User: The target is an FHA domain-containing protein from Solirubrobacterales, or possibly one domain of it: MRDPRILDTPTDLKRRLEAERRGVPFVCFRDGEGTQQIIALDPDSDHLSVGRDEGCEVCIGWDERVSRLHARLERSGGSWTVYDGGLSTNGTFLNGERVHGHRVLNDRDQLRFGDTEMSFRDTTQKRSRTVVAGREVDSAAVSPAQRKVLVALCRPYKHHSPFARPASNRDIAGELVLSVESVKSHLRALFAKFDLDDLPQNEKRVRLVEHAFQHGLVRDSEL

The starting design is this 63-residue minibinder: MKYLTFEEVKEILKETYEELKKQGVPEEKLELIKHIYESVKHDGNVFPSKKELKQFIKEYLGL

The two are predicted to dock like this:
């Protein structure tokens, strides 16, 4: 059934355009009656709950496939993320890919909770580099070699087992046909890039995997 | 009633931009037409006719 724009109206468009001009991130979706809902992500709020429960800030009370507490929208470091680290029964989807933990939201990302689709809008995000930490956001774009190491590191998570652990340096080295020393060098650079050096060694690897998925540096289709 | 195609909307937006520019509408307001273009491009057209689209543009620009 692909006739969703029959419900869209010039008035709905005007409301979206006005929301865009306010310069505050927002989410946009249709409620159970087909009425457009726009919820601003208030810069003074650190988080908003998403769920079927009427107590959620983003309430999807009409959708029985949505858990009572399904996900959270969280602000961190000037960006918004969606979190679903096991909160929902049916999953949270970002651009058609299931969310496992935290995922950073970009302008025009499409979220799905149950049968309810929701657009995320942040018209300032594409124009602003993260200036203070933004040398570090642009640095989240890793070299091709570092990206291959990240994908290999995350390989054990292909099936999203709660018991998955990051790949060992020897496994990465074997996969990429690199020395263990070269793998270690790449990982050290990645730990520094993501500001993980202050963590215990075993925790650095887990956090790096989390960052890789959270920022979309490694996608499920690559595993 | 069938809706305008995206290509028809694109041409009408271009035409209206040029008309308003000739009428002396400030560039600040003309830039708002770009927002309409981007929304239709991503979300699909909601306008069944040229008349309705032109009226929407004027209202959105505050003209």
């Amino acid at each position: 059934m692909r006739d969703p724009r029959i419900l869209d109206t010039p008035t709905d468009l005007k409301r979206r355009l006005e929301a865009e001009r306010r310069g505050v991130p927002f989410v946009c979706f249709r409620d159970g009656e087909g009425t457009q809902q726009i919820i601003a992500l208030d810069p003074d709020s650190d988080h908003l709950s998403v769920g079927r429960d009427e107590g959620c800030e983003v309430c999807i009370g009409w959708d029985e496939r949505v858990s009572r507490l399904h996900a959270r929208l969280e602000r961190s470091g000037g960006s918004w993320t969606v979190y679903d680290g096991g909160l929902s029964t049916n999953g949270t989807f970002l651009n058609g890919e299931r969310v496992h933990g935290h995922r950073v939201l970009n302008d025009r990302d499409q979220l799905r909770f149950g049968d309810t689709e929701m657009s995320f809008r942040d018209t300032t995000q594409k124009r602003s580099r993260t200036v203070v930490a933004g040398r570090e956001v642009d640095s989240a774009a890793v070299s091709p070699a570092q990206r291959k190491v990240l994908v290999a590191l995350c390989r054990p998570y292909k099936h999203h087992s709660p018991f998955a652990r990051p790949a060992s340096n020897r496994d990465i080295a074997g996969e990429l046909v690199l020395s263990v020393e070269s793998v270690k060098s790449h990982l050290r650079a990645l730990f520094a890039k993501f500001d993980l050096d202050d963590l215990p060694q075993n925790e650095k690897r887990v956090r790096l995997v989390e960052h890789a998925f959270q920022h979309g540096l490694v996608r499920d289709s690559e595993l | 009633m069938k809706y305008l195609t995206f290509e028809e909307v694109k041409e009408i937006l271009k035409e209206t931009y040029e008309e308003l520019k000739k009428q002396g509408v400030p560039e600040e307001k003309l830039e708002l037409i770009k927002h309409i273009y981007e929304s239709v491009k991503h979300d699909g057209n909601v306008f069944p006719s040229k008349k309705e689209l032109k009226q929407f543009i004027k209202e959105y620009l505050g003209l």

Where does it sit?

Reply: It lies along the target helix running from Pro10 to Arg21. The binder's Val46, Phe47, Phe56 and Tyr60 cover a patch around target Pro10, Leu13 and Leu17, while its Asp43 forms salt bridges with target Arg16 and Arg108. All structures and binding effects here are predicted from computer-generated interfaces, not measured. Each variant is compared with the reference, the best design up to that point.

User: Assume p.Ile36Leu and p.Glu38Asp are introduced in the binder's helix 2. Is binding predicted to drop?

Reply: Yes, it is predicted to drop. Asp38 forms a salt bridge with target Arg108, which Glu38 only grazes. Leu36 brushes target Leu13 as well as Leu17, and the binder changes position. These contacts don't explain the loss.

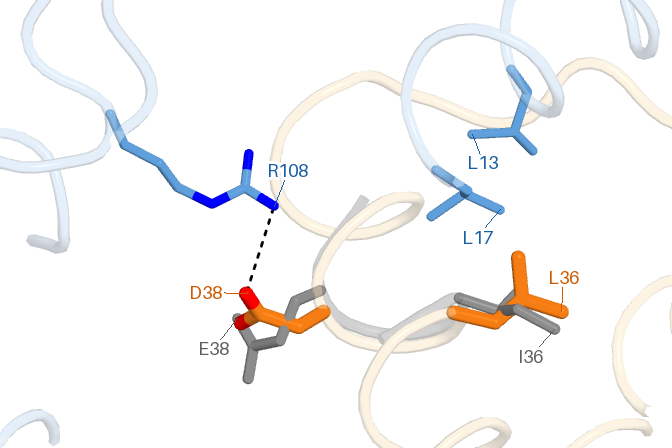
Swaps p.Glu38Asp and p.Ile36Leu by target Leu13, Leu17 and Arg108, with the old binder overlaid on the new pose, old side chains gray, new ones orange and target residues blue. Only one of the repeated predictions is pictured each time, with dashes for its possible hydrogen bonds; some don't hold up in repeat predictions, and the text doesn't count them.

User: Might the p.Tyr60Glu variant, in helix 3, be expected to bind more poorly?

Reply: Yes, poorer binding is expected. Tyr60 rests against target Leu17 and Arg21. Glu60 makes salt bridges with target Lys14 and Arg21 but leaves Leu17, and the binder's Leu32 and Asp43 also lose contacts. Exposed charge pairs seem a poor trade for a ring covering hydrophobic surface.

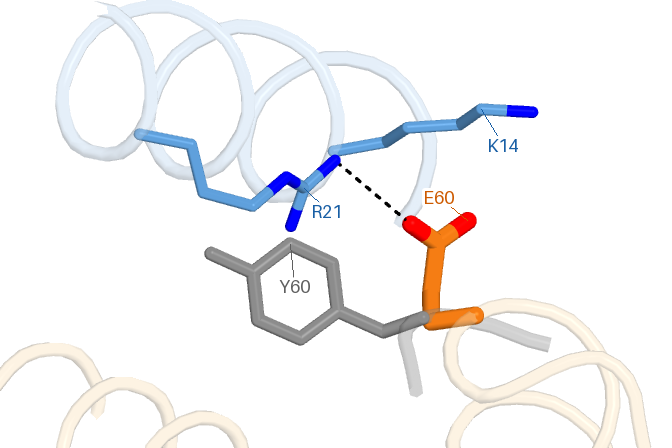
Swap p.Tyr60Glu with target Lys14 and Arg21, the old binder overlaid on the new pose.

User: Do p.His35Gln, p.Glu38Asp and p.Asp43Gln, all in helix 2, strengthen or weaken the complex?

Reply: They are predicted to strengthen it, and this variant becomes the reference. Where His35 makes only glancing contact, Gln35 lies against target Leu17 and hydrogen-bonds to its backbone and to Glu20. Asp38 pairs with target Arg108. Gln43 gives up the aspartate's salt bridges to lie along target Arg16 and hydrogen-bond to it. The binder resettles, and its Tyr60 leaves target Arg21. Glutamine's amide can both donate and accept hydrogen bonds, which may suit this mixed surface, but no swap can be credited alone.

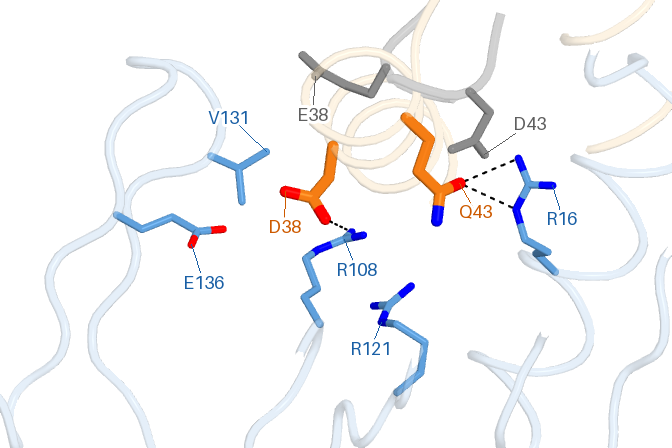
Swaps p.Asp43Gln and p.Glu38Asp with target Arg16, Arg108, Arg121, Val131 and Glu136.

User: Do p.Gln35Ser and p.Gln43Phe improve complementarity at the interface?

Reply: No, predicted binding worsens greatly, and the binder cannot be placed reliably. Serine is probably too short to bridge target Leu17 and Glu20, and phenylalanine cannot replace the hydrogen bond to target Arg16. Either could be responsible.

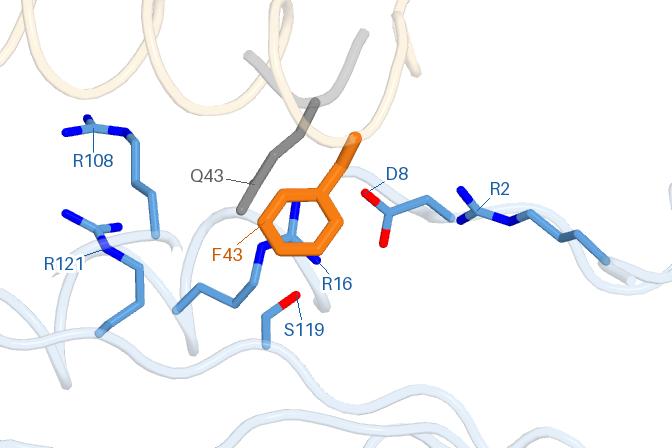
Swap p.Gln43Phe among target Arg2, Asp8, Arg16, Arg108, Ser119 and Arg121.

User: Suppose p.Gln43Asp comes with p.Val46Pro, in the loop after helix 2. Is binding predicted to fall?

Reply: Yes, it is predicted to fall sharply. Asp43 now finds no lasting partner, so the bond to target Arg16 goes. Pro46 keeps valine's contacts with target Asp8, Thr9 and Pro10 but misses Leu13. The binder moves, taking its Leu32 off target Arg21. Aspartate's salt bridges in the starting design apparently depend on that design's setting.

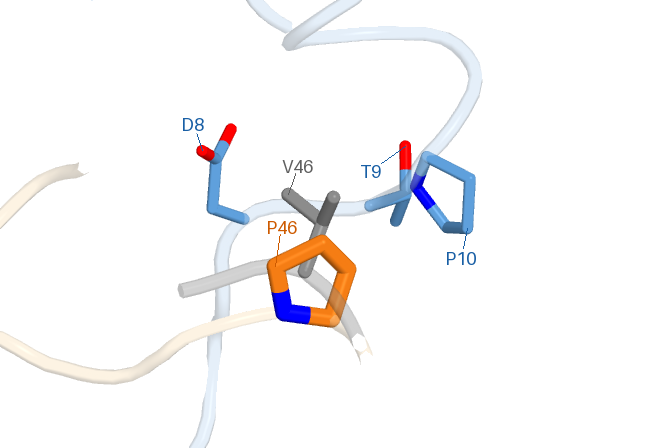
Swap p.Val46Pro beside target Asp8, Thr9 and Pro10, the old binder overlaid on the new pose.

User: Would poorer binding be expected with p.Leu32Gln, p.Lys41Arg and p.Phe47Met?

Reply: Yes, much poorer binding is expected, with no dependable arrangement of the complex. In the reference, Leu32 leans on target Arg21, Phe47 covers target Pro10 and Leu13, and Lys41 has no regular partner. Making the leucine polar and trading the ring for a flexible chain may loosen the packing, though the effects can't be separated.

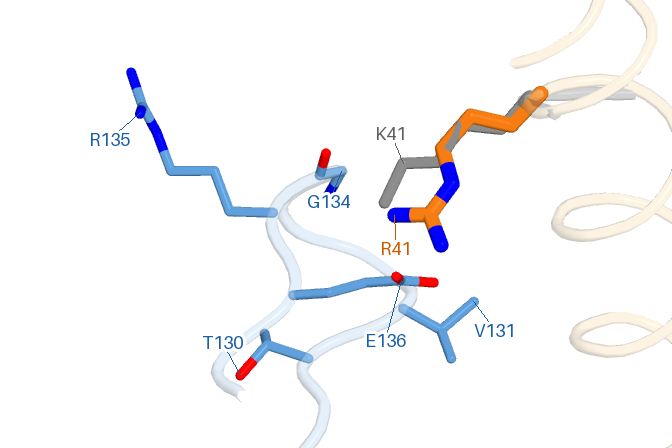
Swap p.Lys41Arg near target Thr130, Val131, Gly134, Arg135 and Glu136, the variant overlaid on the earlier design's pose.

User: Does p.Tyr37Phe, in helix 2, tighten or loosen the complex?

Reply: Neither, according to the prediction, so Tyr37 stays. Neither ring touches the target consistently in this pose, which probably leaves the hydroxyl little to contribute.

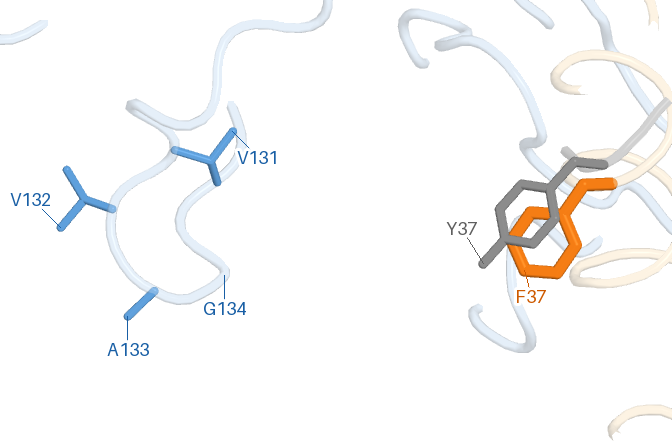
Swap p.Tyr37Phe with target Val131, Val132, Ala133 and Gly134.

User: Do p.Lys34Ile and p.Lys41Gln, on the same helix, make for a better fit?

Reply: Yes, predicted binding improves, and this is the new reference. Neither lysine holds a stable contact. With the binder repositioned, Ile34 meets target Pro162 and Gln41 meets target Val206. Uncharged side chains plausibly suit these nonpolar partners better, and shedding positive charge may help near so many target arginines. The gain belongs to the pair.

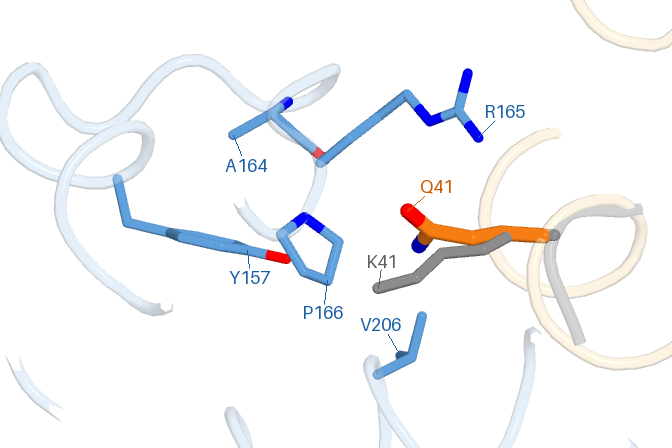
Swap p.Lys41Gln with target Tyr157, Ala164, Arg165, Pro166 and Val206, the old binder overlaid on the new pose.

User: Assume p.Lys14Glu is made in the binder's helix 1. Does predicted binding drop?

Reply: No, it is predicted to stay level, and the swap is not kept. Both side chains lie against target Phe163, and the binder's Lys10 now joins in. The contact probably relies on the carbon stem rather than the charge.

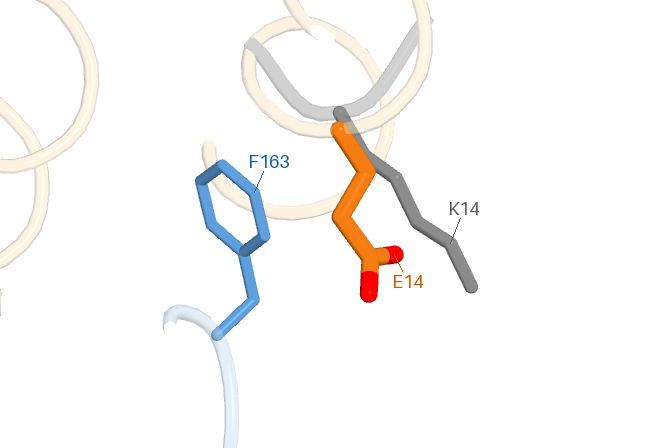
Swap p.Lys14Glu beside target Phe163.

User: Might the variant with p.Ser39Leu and p.His42Asn, in helix 2, be expected to bind less well?

Reply: Yes, far weaker binding is expected, and no trustworthy placement emerges. Ser39 skims target Leu13, Arg16 and Leu17. His42 touches target Arg108, Glu203 and Val206 and hydrogen-bonds to Glu210. Asparagine may fall short of those partners, or branched leucine may fit badly where serine sits.

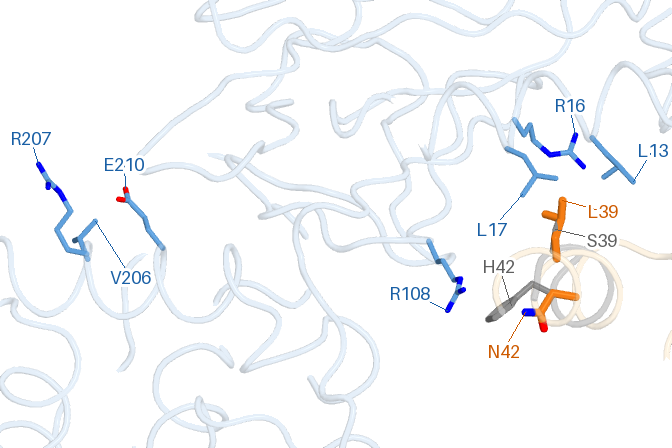
Swaps p.Ser39Leu and p.His42Asn with target Leu13, Arg16, Leu17, Arg108, Val206, Arg207 and Glu210.

User: Is the complex stronger or weaker with p.Ile33Arg and p.Asp38Glu?

Reply: It is predicted to be much weaker, and the binder's position becomes uncertain. In the reference, Ile33 lightly touches target Phe163, while Asp38 pairs with target Arg108 and Lys126, close to Glu210. Arginine brings bulk and charge to a nonpolar spot, and the longer acid might misplace its charge. Which matters more is unresolved.

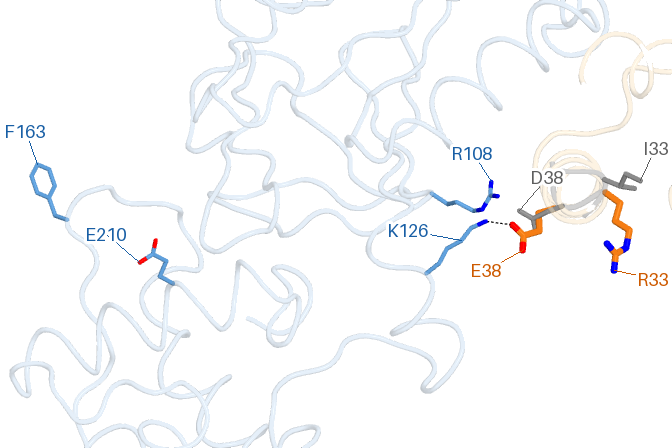
Swaps p.Asp38Glu and p.Ile33Arg with target Arg108, Lys126, Phe163 and Glu210.

User: Does p.Ile36Leu on its own improve complementarity?

Reply: No, predicted binding worsens greatly. Ile36 just reaches target Leu17, whereas Leu36 presses against target Leu13, which doesn't account for the loss. Both variants carrying this swap fare worse, so isoleucine's shape may matter, perhaps in supporting the binder's own helices.

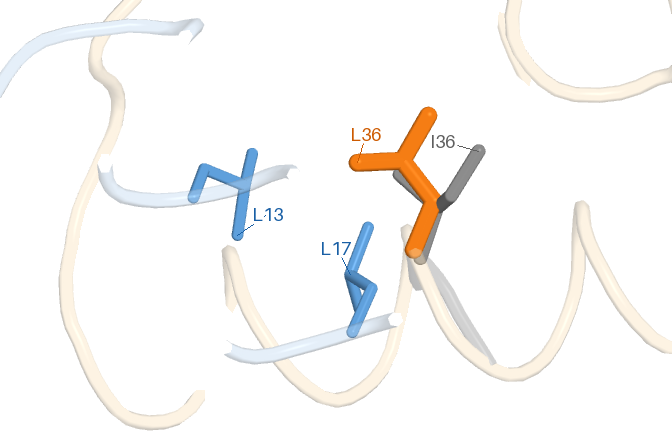
Swap p.Ile36Leu beside target Leu13 and Leu17.

User: Suppose p.Lys10Ala is introduced in helix 1. Is binding predicted to drop?

Reply: No, it is predicted to rise, making this variant the reference. The binder's Lys10 only grazes target Phe163 and Arg165, and Ala10 makes no persistent contact. The benefit may come from removing a positive charge near Arg165, or from alanine's preference for helices.

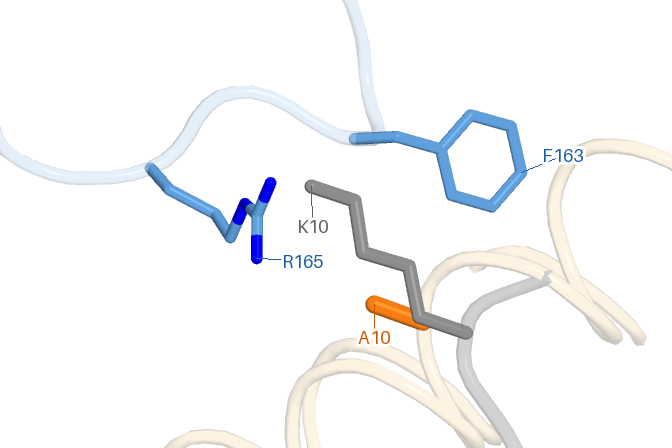
Swap p.Lys10Ala near target Phe163 and Arg165.

User: Should p.His42Tyr with p.Gly44Pro be expected to bind more poorly?

Reply: No, predicted binding is similar, and the reference stands. Tyr42 keeps histidine's contact with target Arg108 and its hydrogen bond to Glu210, and adds Glu203 and Val206. Loop position 44 stays clear of the target either way. However, the binder's Tyr37 loses a hydrogen bond to the backbone of target Ala164, and its Gln41 leaves Val206, so gains and losses may cancel.

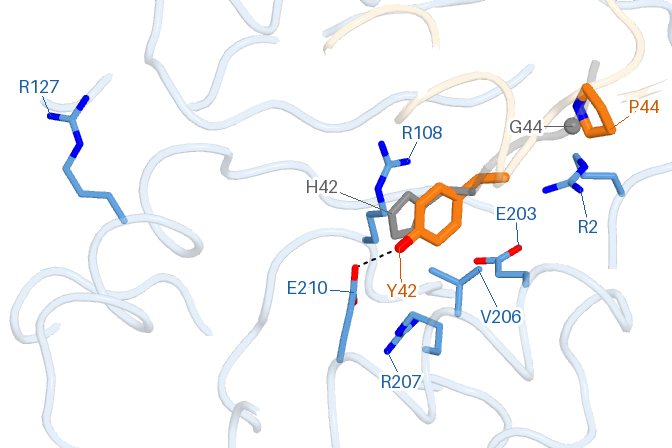
Swaps p.His42Tyr and p.Gly44Pro with target Arg2, Arg108, Arg127, Glu203, Val206, Arg207 and Glu210.

User: Do p.Tyr37Ile and p.Gln41Trp strengthen or weaken the complex?

Reply: They are predicted to weaken it greatly. In the current reference, Tyr37 lies against target Pro162 and Phe163 and hydrogen-bonds to the backbone of Phe163 and Ala164. Ile37 keeps only the Phe163 packing. Trp41 reaches beyond target Val206 to Arg165 and Pro166, but the binder's His42 loses its bond to Glu210. Extra bulk seems not to replace those hydrogen bonds. The earlier tolerance of phenylalanine at 37 applies to a pose where tyrosine is idle.

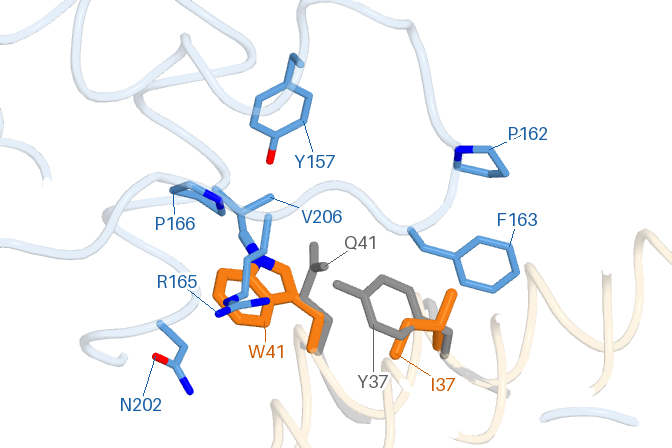
Swaps p.Gln41Trp and p.Tyr37Ile with target Tyr157, Pro162, Phe163, Arg165, Pro166, Asn202 and Val206.

User: Does p.Ser39Glu give a more complementary interface?

Reply: No, predicted binding is essentially unchanged, so Ser39 stays. Unlike the lightly touching serine, Glu39 lies against target Leu13, Arg16 and Leu17 and forms salt bridges with Arg16, Arg108 and Arg121. But it sits near target Glu20, and the binder's Gln43 loses its bond to Arg16. Repulsion and competition probably offset the gains.

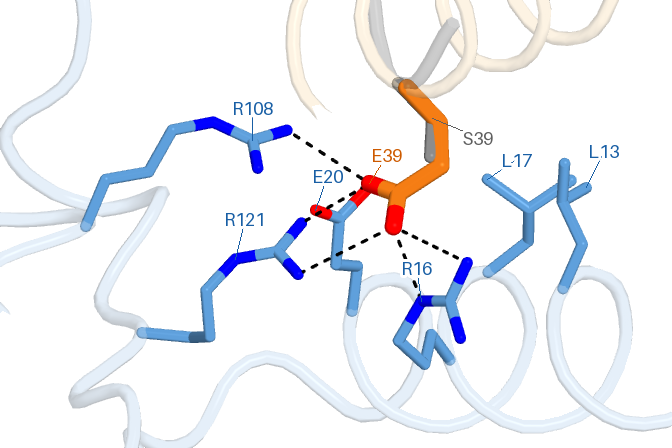
Swap p.Ser39Glu with target Leu13, Arg16, Leu17, Glu20, Arg108 and Arg121.

User: Assume p.Lys14Glu, p.Ser39Glu and p.His42Tyr are combined. Is binding predicted to fall?

Reply: No, it is predicted to hold about level, and none is carried forward. Glu14 adds a salt bridge with target Arg165, which the binder's Ala10 now touches. Glu39 again engages the arginines near target Glu20, and Tyr42 extends to target Glu203, Val206 and Arg207. Meanwhile the binder's Asp38 loses target Arg108 and its Val46 loses Leu13. The new contacts appear to come at the expense of old ones.

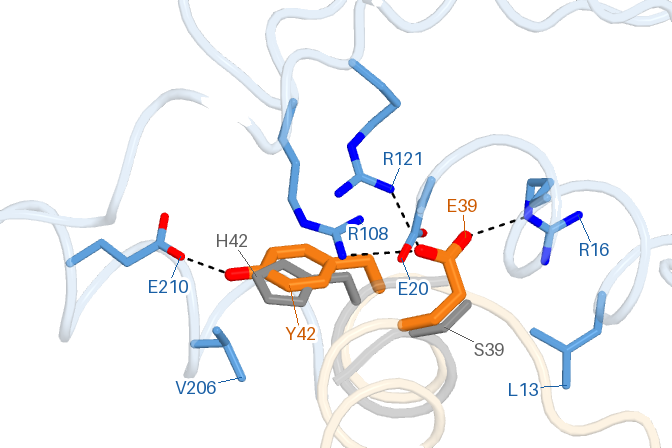
Swaps p.His42Tyr and p.Ser39Glu with target Leu13, Arg16, Glu20, Arg108, Arg121, Val206 and Glu210.

User: Might the p.Phe56Val variant, in helix 3, be expected to bind more poorly?

Reply: Yes, far poorer binding is expected, with no convincing fit to the target. Phe56 spans target Pro10, Leu13, Lys14 and Leu17. Valine is also hydrophobic but probably too small to fill that space.

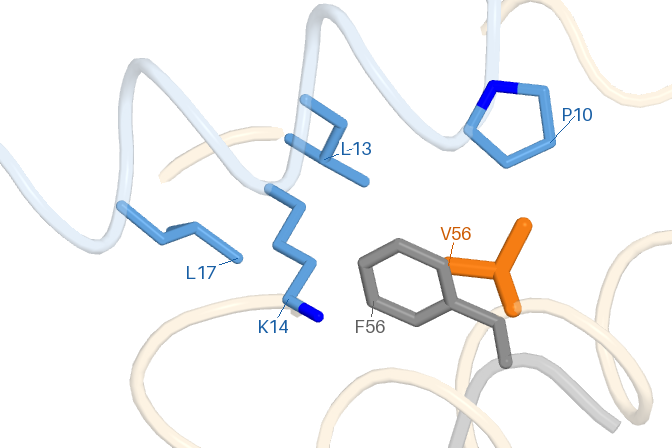
Swap p.Phe56Val with target Pro10, Leu13, Lys14 and Leu17.

User: Which design is best overall?

Reply: The one carrying p.Lys10Ala, p.Lys34Ile, p.His35Gln, p.Glu38Asp, p.Lys41Gln and p.Asp43Gln. It is predicted to bind far better than the start, with a confidently modelled interface.

Its sequence is: MKYLTFEEVAEILKETYEELKKQGVPEEKLELIIQIYDSVQHQGNVFPSKKELKQFIKEYLGL

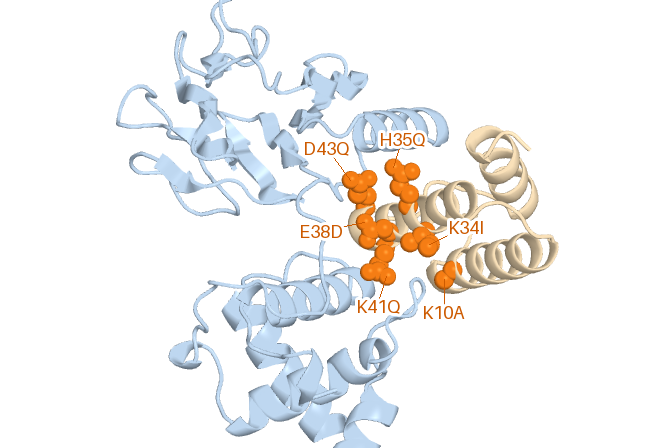
The whole final complex, target pale blue and binder pale orange, with side chains that differ from the start as orange spheres.

User: What does this target want from a binder?

Reply: The predictions favor broad hydrophobic cover for target Pro10, Leu13 and Leu17. The binder's Phe56 and Tyr60 have the clearest support, alongside Val46 and Phe47, with Leu32 against target Arg21. The target's Pro162 to Arg165 loop offers a second patch, met by binder Ile33, Ile34 and Tyr37, with help from Phe6, Glu7, Lys14 and Tyr17 in helix 1.

Helix 2 supplies well-placed polar groups: Gln35 for target Leu17 and Glu20, Asp38 for Arg108, Gln43 for Arg16, and histidine or tyrosine at 42 for Glu210. Its uncharged Gln41 meets target Val206. Most of these preferences rest on grouped swaps, so their individual weight is uncertain.

The predictions disfavor shrinking binder Phe56, an acid at 60, leucine at 36, lysine at 10, and the lysine pair at 34 and 41. Extra salt bridges bring no predicted gain here when they displace existing contacts.